# Mutations in a nanobody designed against a Ferrimonas host attachment protein

The target is a host attachment protein from Ferrimonas: MPDTWVLVADSCHARFFTNEQASGPIVEQYALTNPSGRLHRGDIVSDRQGHNRKGDMGHEAKAQQEGISRFASSVCETLEQARNEGELGKLYVVAPPQFLGELRKHQSTPLQKHVAQELGKNLATSDVDTIRDALPNRL

The starting nanobody, numbered sequentially rather than by an antibody scheme, is: EVQLVESGGGQVETGGSLRLSCQASGSTSSLSQWAWFRQRPGKEREFVATIVIRYDPETYGSSVKGRFTISRDNAKSTVYLQMNSLKPEDTAVYYCYASTRFSESWGQGTQVTVSS

Computed backbone of the complex, before any changes:
């Protein structure tokens, strides 16, 4: 039987965990970082933009949203390929509500059927014990 | 820590092709993700492409989709960017990026110049 997966993510990070025994621990298998999010931590890009733009929308704000959408797509494609390889059982998704919305836009109907529960929390930088405690006792 | 070395940049005419390479060394066993970025003259650095190592999902920036292809060779710890149908607006310094859960690394960049 394929393992239960837990995705813990925000617009900058996605961490993928598996759970073999329903009441047992989760084990982090790998993580993705939104490459566009790292540009903002470098900060040179961010110190001049949004406040100087007039008109419709800031060029930087649109680029940031495109980066978030691409990141959500990459996360969902990772899950989709795991599903196609028979590795994905139930899926729990933990993410801030806005990013849950982004993820839903990129989920295929078959992938959506794997989603057992969504939690609208940002635990992307939390330790594994905090994440496990936020999940149902039996996964 | 991972060190990245790009190669393959240069000059090419409009409509031409180039293939960039980036080889990682050091603690490469925990790499999870590759990306390419570019910085065009007078512009901010922008996203070009990314590939996730385990399942190979690829994502591209809108200005290069359909013309550029990212790929990797895990045995050589190397990522590639095949750039086809090049335009003058593709002129930029191209940067390699790699990440693990705990760290990320950037290459020093390689210049691509597309002449009219």
């Amino acid at each position: 039987m394929p393992d239960t997966w837990v995705l813990v993510a925000d617009s900058c990070h996605a961490r993928f965990f598996t759970n073999e025994q329903a009441s047992g621990p989760i084990v982090e298998q790998y993580a993705l970082t939104n490459p566009s999010g790292r540009l903002h931590r470098g900060d040179i890009v961010s110190d001049r933009q949004g406040h100087n733009r007039k008109g419709d929308m800031g060029h930087e704000a649109k680029a940031q949203q495109e980066g978030i959408s691409r990141f959500a797509s990459s996360v969902c494609e990772t899950l989709e390929q795991a599903r196609n390889e028979g590795e994905l059982g139930k899926l729990y998704v933990v993410a801030p509500p806005q990013f849950l919305g982004e993820l839903r836009k990129h989920q295929s109907t078959p992938l959506q059927k794997h989603v057992a529960q969504e939690l609208g929390k940002n635990l992307a930088t939390s330790d594994v014990d905090t994440i496990r405690d936020a999940l149902p006792n039996r996964l | 820590e991972v060190q990245l070395v790009e190669s393959g940049g240069g000059q090419v005419e409009t409509g031409g092709s180039l293939r960039l390479s980036c080889q990682a060394s050091g603690s490469t066993s925990s790499l999870s993700q590759w990306a390419w970025f570019r910085q065009r003259p007078g512009k901010e650095r922008e996203f070009v492409a990314t590939i996730v190592i385990r399942y190979d999902p690829e994502t591209y920036g809108s200005s290069v989709k359909g013309r550029f292809t990212i790929s990797r060779d895990n045995a050589k710890s190397t990522v590639y960017l095949q750039m086809n149908s090049l335009k003058p607006e593709d002129t930029a310094v191209y940067y390699c990026y790699a990440s693990t859960r705990f760290s990320e690394s950037w290459g020093q960049g390689t210049q691509v110049t597309v002449s009219s």

All structures and all effects on binding described here are computed predictions, not measurements.

1. With T100→D in the binder's CDR3, the predicted interaction is essentially undisturbed. The threonine only grazes target T33, so it has little contact to lose. The model cannot place the aspartate mutant with confidence, however, which leaves the role of the new charge uncertain. The starting design remains the incumbent.

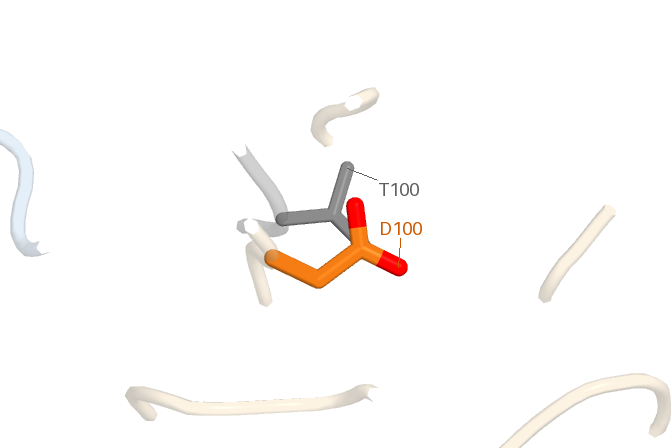
T100→D has no target residue near enough to draw; close-ups show the old side chain in gray, the new one in orange and target residues in blue. These views use one predicted model apiece and draw its polar contacts as dashes; the text follows the consensus of the predictions, so the two can differ.

2. The Y55→V mutant, altered in CDR2, loses predicted strength against the incumbent. The tyrosine lies against target W5 and Y30 and the helix residues T78, Q81, A82 and E85, hydrogen-bonding to E87 and, through its backbone, to Q81. Valine yields no reliable pose, probably because a short, branched side chain can neither cover this surface nor supply a hydroxyl. Y55 stays.

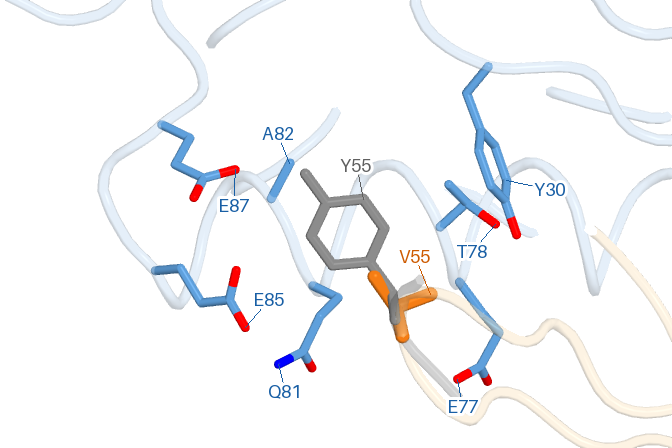
Y55→V is shown with target Y30, E77, T78, Q81, A82, E85 and E87.

3. The effect of R101→G in CDR3 is to raise predicted affinity. The arginine packs against target E28 and A31 and forms a salt bridge with E28, but also sits near the like charge of target R15. Glycine gives up the side chain and makes a backbone hydrogen bond to target T33, which also gains packing from binder Q33 and a hydrogen bond from binder S99. Binder Y55 loses its backbone bond to target Q81, and P57 its packing there. Relief of repulsion and a better fit of the loop against the target strand plausibly outweigh these losses. The mutant becomes the incumbent.

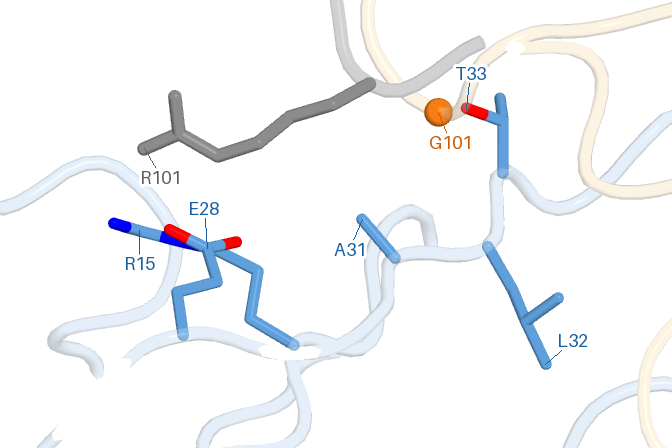
R101→G is shown with target R15, E28, A31, L32 and T33.

4. With V52→L in CDR2 and S99→N in CDR3, the predicted interaction is severely undermined. In the incumbent, V52 rests on target Y30 and L32, while S99 hydrogen-bonds to target T33. Both replacements are larger, and the mutant cannot be placed reliably. Crowding against the target strand is a reasonable explanation, but either mutation could be responsible. Neither is kept.

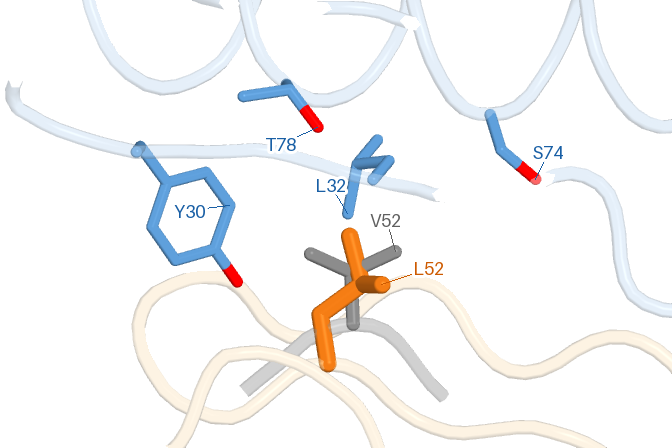
V52→L is shown with target Y30, L32, S74 and T78.

5. The F102→L mutant, altered in CDR3, keeps about the predicted strength of the incumbent. The phenylalanine only brushes target E28 and T33, and leucine makes no consistent contact. The aromatic ring seems to contribute little in this design, and the incumbent stands.

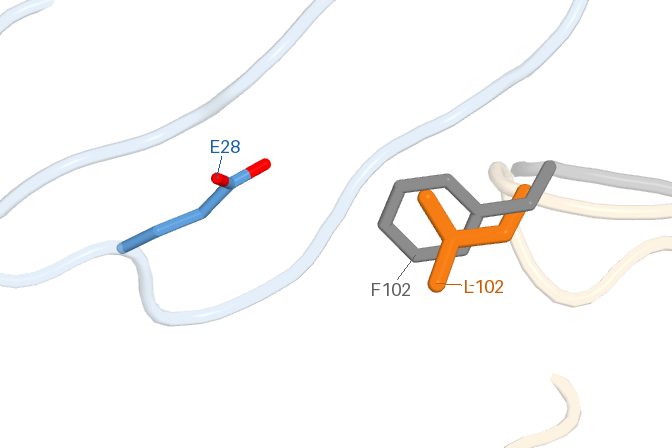
F102→L is shown with target E28.

6. The effect of S30→R in CDR1 with G101→R in CDR3 is to lower predicted affinity sharply. Binder S30 has no regular partner on the target, whereas G101 makes the backbone bond to target T33. No trustworthy pose emerges for the mutant. Restoring arginine at 101 reverses an earlier gain and probably explains some of the loss, but the starting design holds a pose with that residue, so R30 may contribute too. Both mutations are dropped.

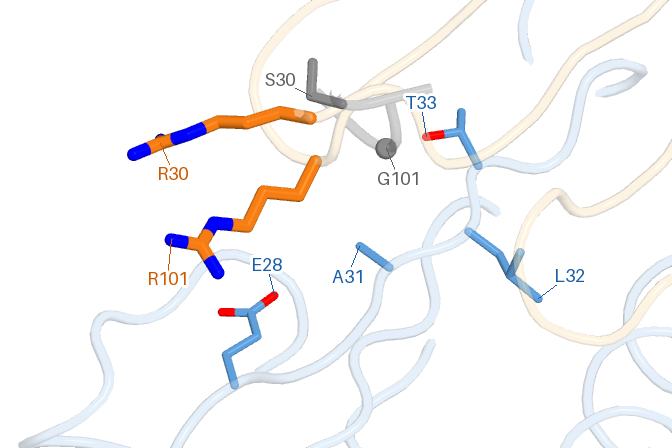
S30→R and G101→R are shown with target E28, A31, L32 and T33.

7. With Y97→T in CDR3, the predicted interaction is undermined. The tyrosine packs against target loop residue P35, a typical pairing of aromatic and proline rings, while threonine has no lasting contact. Binder framework residue F47 now meets P35, and binder E44 no longer lies near the like-charged target E60, but the hydrogen bond from binder S99 to target T33 disappears. These changes suggest a shift in how the binder sits, which may matter as much as the missing ring. Y97 is retained.

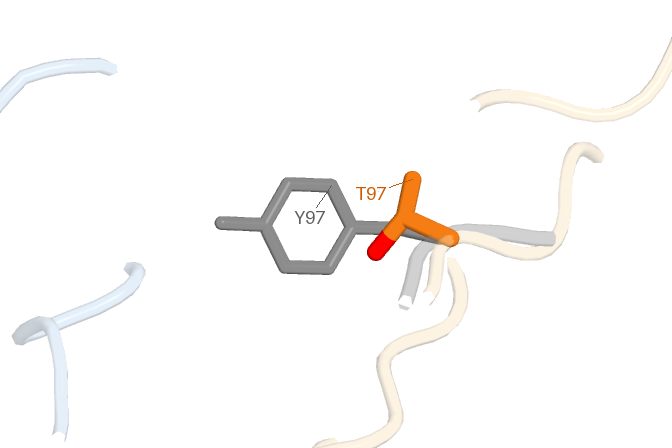
Y97→T is shown with the old binder laid onto the new pose and no target residue near enough to draw.

8. The S32→E mutant, altered in CDR1, loses a great deal of predicted strength against the incumbent. The serine sits tight against the target strand, packing on Y30, bonding to it through its own backbone, and hydrogen-bonding to the backbone of A31. With glutamate, the model finds no dependable arrangement. A long, charged side chain probably cannot fit this space or replace a hydroxyl's bond to the main chain. The mutation is discarded.

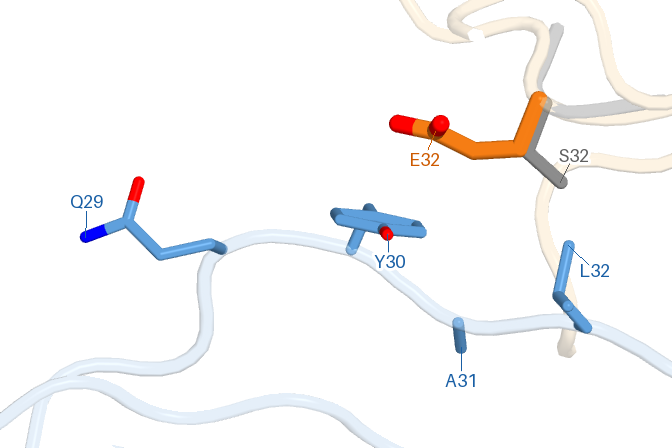
S32→E is shown with target Q29, Y30, A31 and L32.

9. The effect of R54→V in CDR2 is to lower predicted affinity steeply. The arginine packs against target Y30, makes a backbone hydrogen bond to it, and forms a salt bridge with target E87. The valine mutant has no well-defined pose. Valine keeps the backbone groups but lacks both reach and charge, which suggests that the arginine side chain helps anchor this loop. R54 stays.

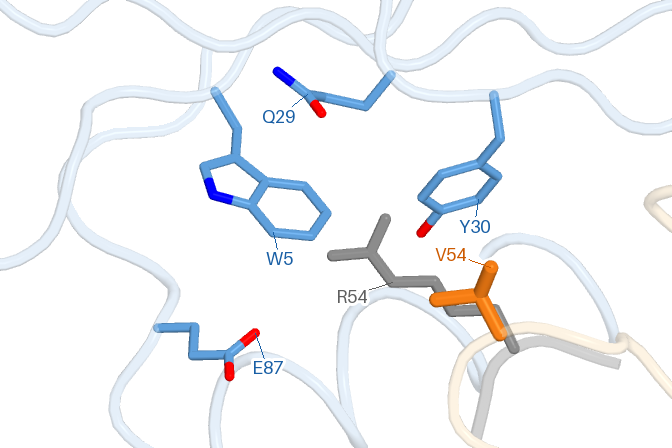
R54→V is shown with target W5, Q29, Y30 and E87.

10. With S32→M in CDR1 and G101→H in CDR3, the predicted interaction is badly undermined. The original residues hydrogen-bond along the same target strand, S32 at Y30 and A31, and G101 at T33. The mutant adds bulk at both sites, removes the serine hydroxyl, and cannot be positioned with confidence. A preference for small residues here would fit the result, although the two effects cannot be separated. The incumbent is unchanged.

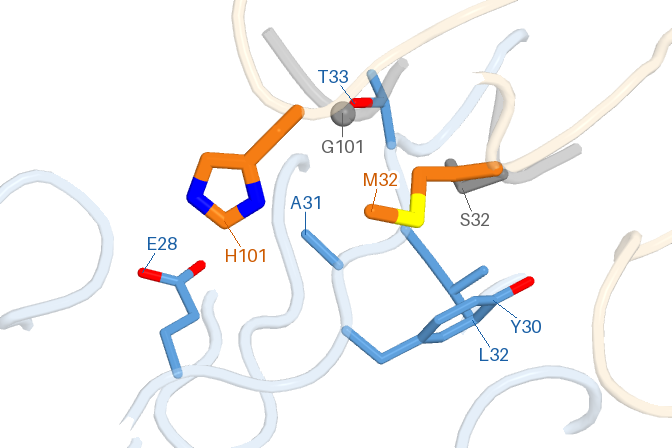
S32→M and G101→H are shown with target E28, Y30, A31, L32 and T33.

11. The mutant carrying S32→T in CDR1 and T100→D in CDR3 gains predicted strength over the incumbent. T32 preserves the serine's packing on target Y30 and its hydrogen bonds to Y30 and A31, adding a methyl group while keeping the hydroxyl. Position 100 only skims target A31, before and after. The contacts therefore do not explain the gain. T100→D alone was neutral, but in a design that still carried R101, so neither mutation can take sole credit. Both pass into the new incumbent.

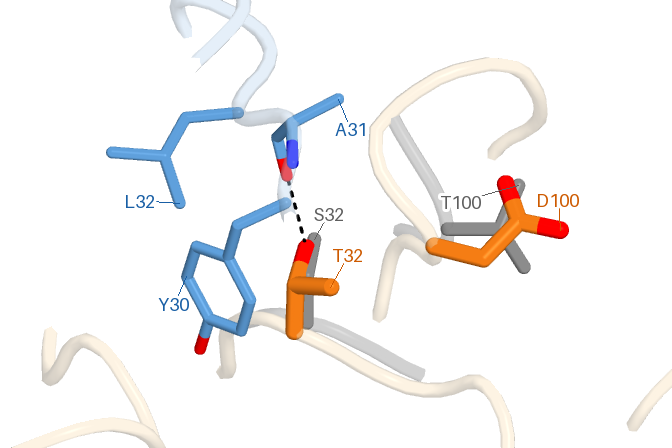
S32→T and T100→D are shown with target Y30, A31 and L32.

12. The effect of Y55→G in CDR2 is to lower predicted affinity. In the incumbent, the tyrosine covers target T78, Q81, A82, E85 and E87 and hydrogen-bonds to E87. Glycine retains only a faint touch on Q81. Together with the valine result, this suggests that the site rewards a large side chain with a polar tip. Y55 is kept.

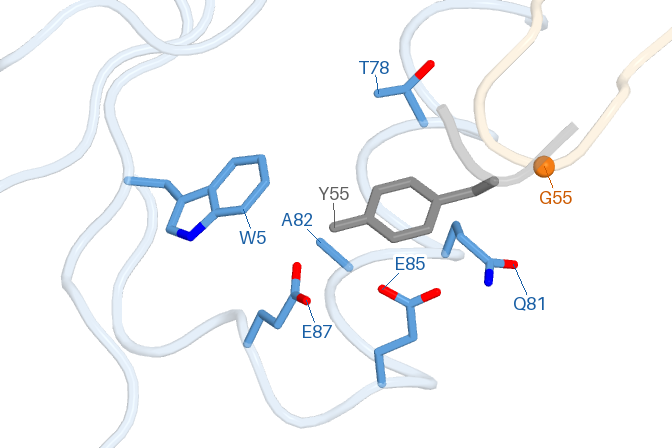
Y55→G is shown with target W5, T78, Q81, A82, E85 and E87.

13. With I53→Q and E58→I, both in CDR2, the predicted interaction is largely undisturbed. Position 53 goes from a glancing contact with target Y30 to a backbone hydrogen bond with it, and position 58 loses its marginal contact with target E77. Elsewhere, binder E104 gains packing on target T33, while binder T59 loses its hydrogen bond to target S74. The gains and losses may simply cancel, and neither mutation is adopted.

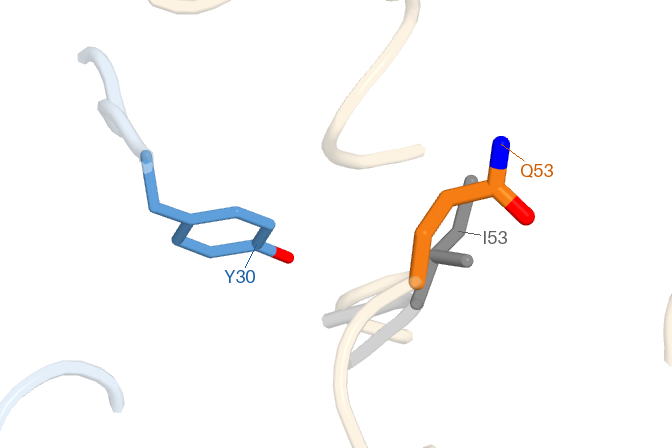
I53→Q is shown with target Y30.

14. The D100→L mutant, altered in CDR3, loses much predicted strength against the incumbent. The aspartate scarcely meets target A31, and leucine finds no steady partner, so direct contact does not account for the drop. Binder F102 comes to rest on target R15, while binder Q33 loses its packing on target T33 and binder T59 its packing on target R70. The aspartate may act indirectly, through loop shape or charge. It is retained.

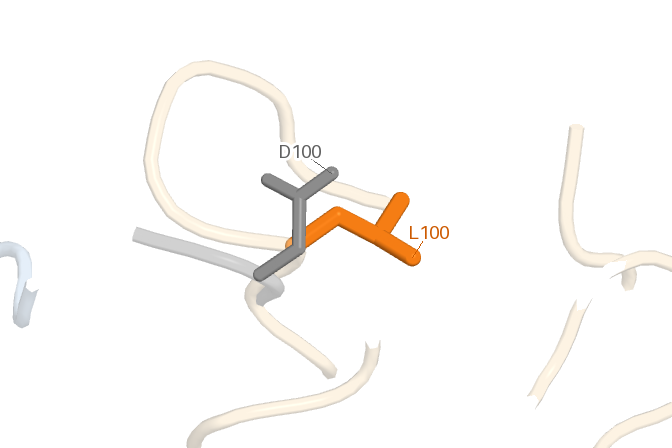
D100→L is shown with no target residue near enough to draw.

15. The effect of E104→D in CDR3 is to leave predicted affinity about the same. Both acids pack against target R38 and form a salt bridge with it, although binder Q33 loses its packing on target T33 in the mutant. Arginine is long and flexible, which probably lets it meet a carboxylate on the shorter side chain. The incumbent keeps E104.

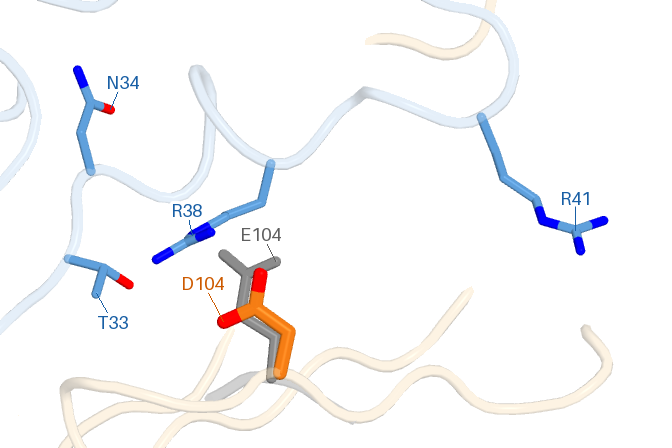
E104→D is shown with target T33, N34, R38 and R41.

16. With D100→S in CDR3, the predicted interaction is strongly undermined. Serine grazes target A31 just as aspartate does. Binder Y55 regains its backbone bond to target Q81, binder T59 loses its bond to target S74, and binder F102 again settles on target R15. Since a small polar residue fares poorly, as leucine does, the carboxylate itself may help organize the loop in this background, though it offers no evident advantage over threonine in the starting design. D100 stays.

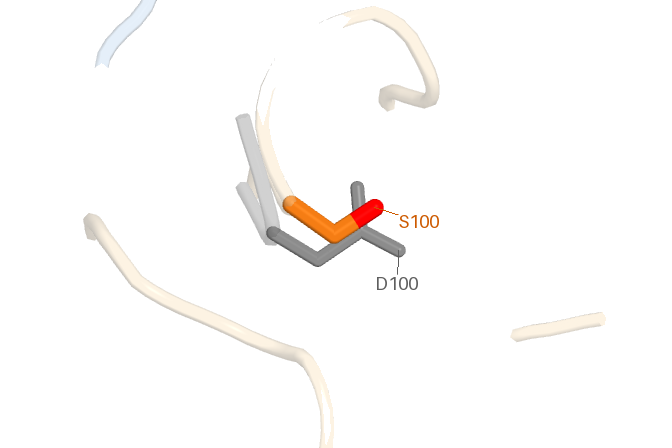
D100→S is shown with no target residue near enough to draw.

17. The P57→V mutant, altered in CDR2, gains a great deal of predicted strength over the incumbent. Proline packs against target helix residues E77 and T78, whereas valine packs against E77 alone, and binder E104 gains packing on target T33. These modest changes do not explain so large an effect. Removing the proline ring frees the backbone and restores its amide hydrogen, which may let CDR2 seat with less strain. The mutant becomes the incumbent.

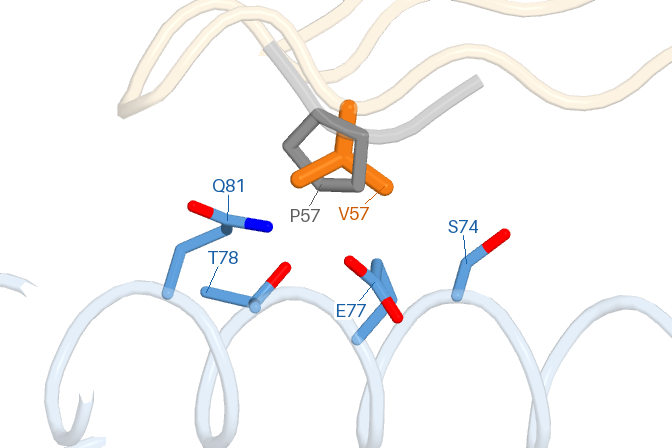
P57→V is shown with target S74, E77, T78 and Q81.

18. The effect of T50→S in CDR2 with Y97→N in CDR3 is to leave predicted affinity roughly unchanged. Position 50 loses a slight contact with target S74, and position 97 goes from packing against target P35 to just brushing it. The hydrogen bonds from binder T59 to target S74 and binder G101 to target T33 also disappear, as does E104's packing on T33. The contacts do not reveal why these losses cost so little. Unlike the threonine result, this suggests that the ring at 97 is dispensable in some settings. Neither mutation is carried forward.

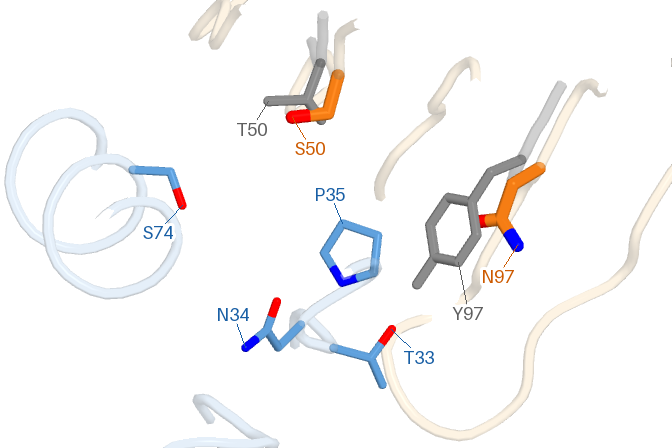
T50→S and Y97→N are shown with target T33, N34, P35 and S74.

The best design is mutant 17, which combines S32→T, P57→V, T100→D and R101→G. It has a confidently modelled interface and is predicted to bind far better than the starting nanobody. Its sequence is: EVQLVESGGGQVETGGSLRLSCQASGSTSSLTQWAWFRQRPGKEREFVATIVIRYDVETYGSSVKGRFTISRDNAKSTVYLQMNSLKPEDTAVYYCYASDGFSESWGQGTQVTVSS

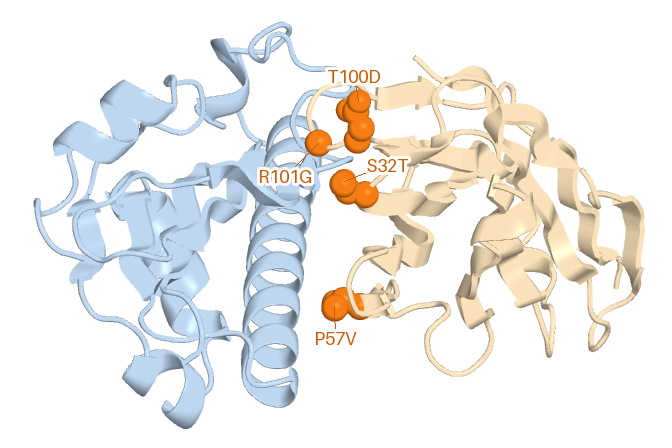
The final complex is shown with the target in pale blue, the binder in pale orange and the side chains that differ from the start as orange spheres.

The predictions favor a binder that lies closely along the target strand from Y30 to T33. This calls for a small hydroxyl-bearing residue, threonine or serine, at binder position 32, and glycine rather than arginine at 101. Binder Q33 and S99 add hydrogen bonds at target T33, and V52 packs against target Y30 and L32. In CDR2, the models favor a long positive side chain at 54 to pair with target E87, tyrosine at 55 to cover the helix and bond to the same glutamate, and valine over proline at 57. Aspartate is preferred to leucine or serine at 100, although it hardly touches the target.

Around this core, binder F37 and Y97 pack on target P35, W106 on target L39, and F47 and T59 on target R70. The predictions tolerate leucine at binder position 102 and either acid at 104, while the evidence for a ring at 97 is mixed. They disfavor glutamate at 32, valine at 54 and small residues at 55, and, on the less direct evidence of double mutants, added bulk at 32, 52, 99 and 101.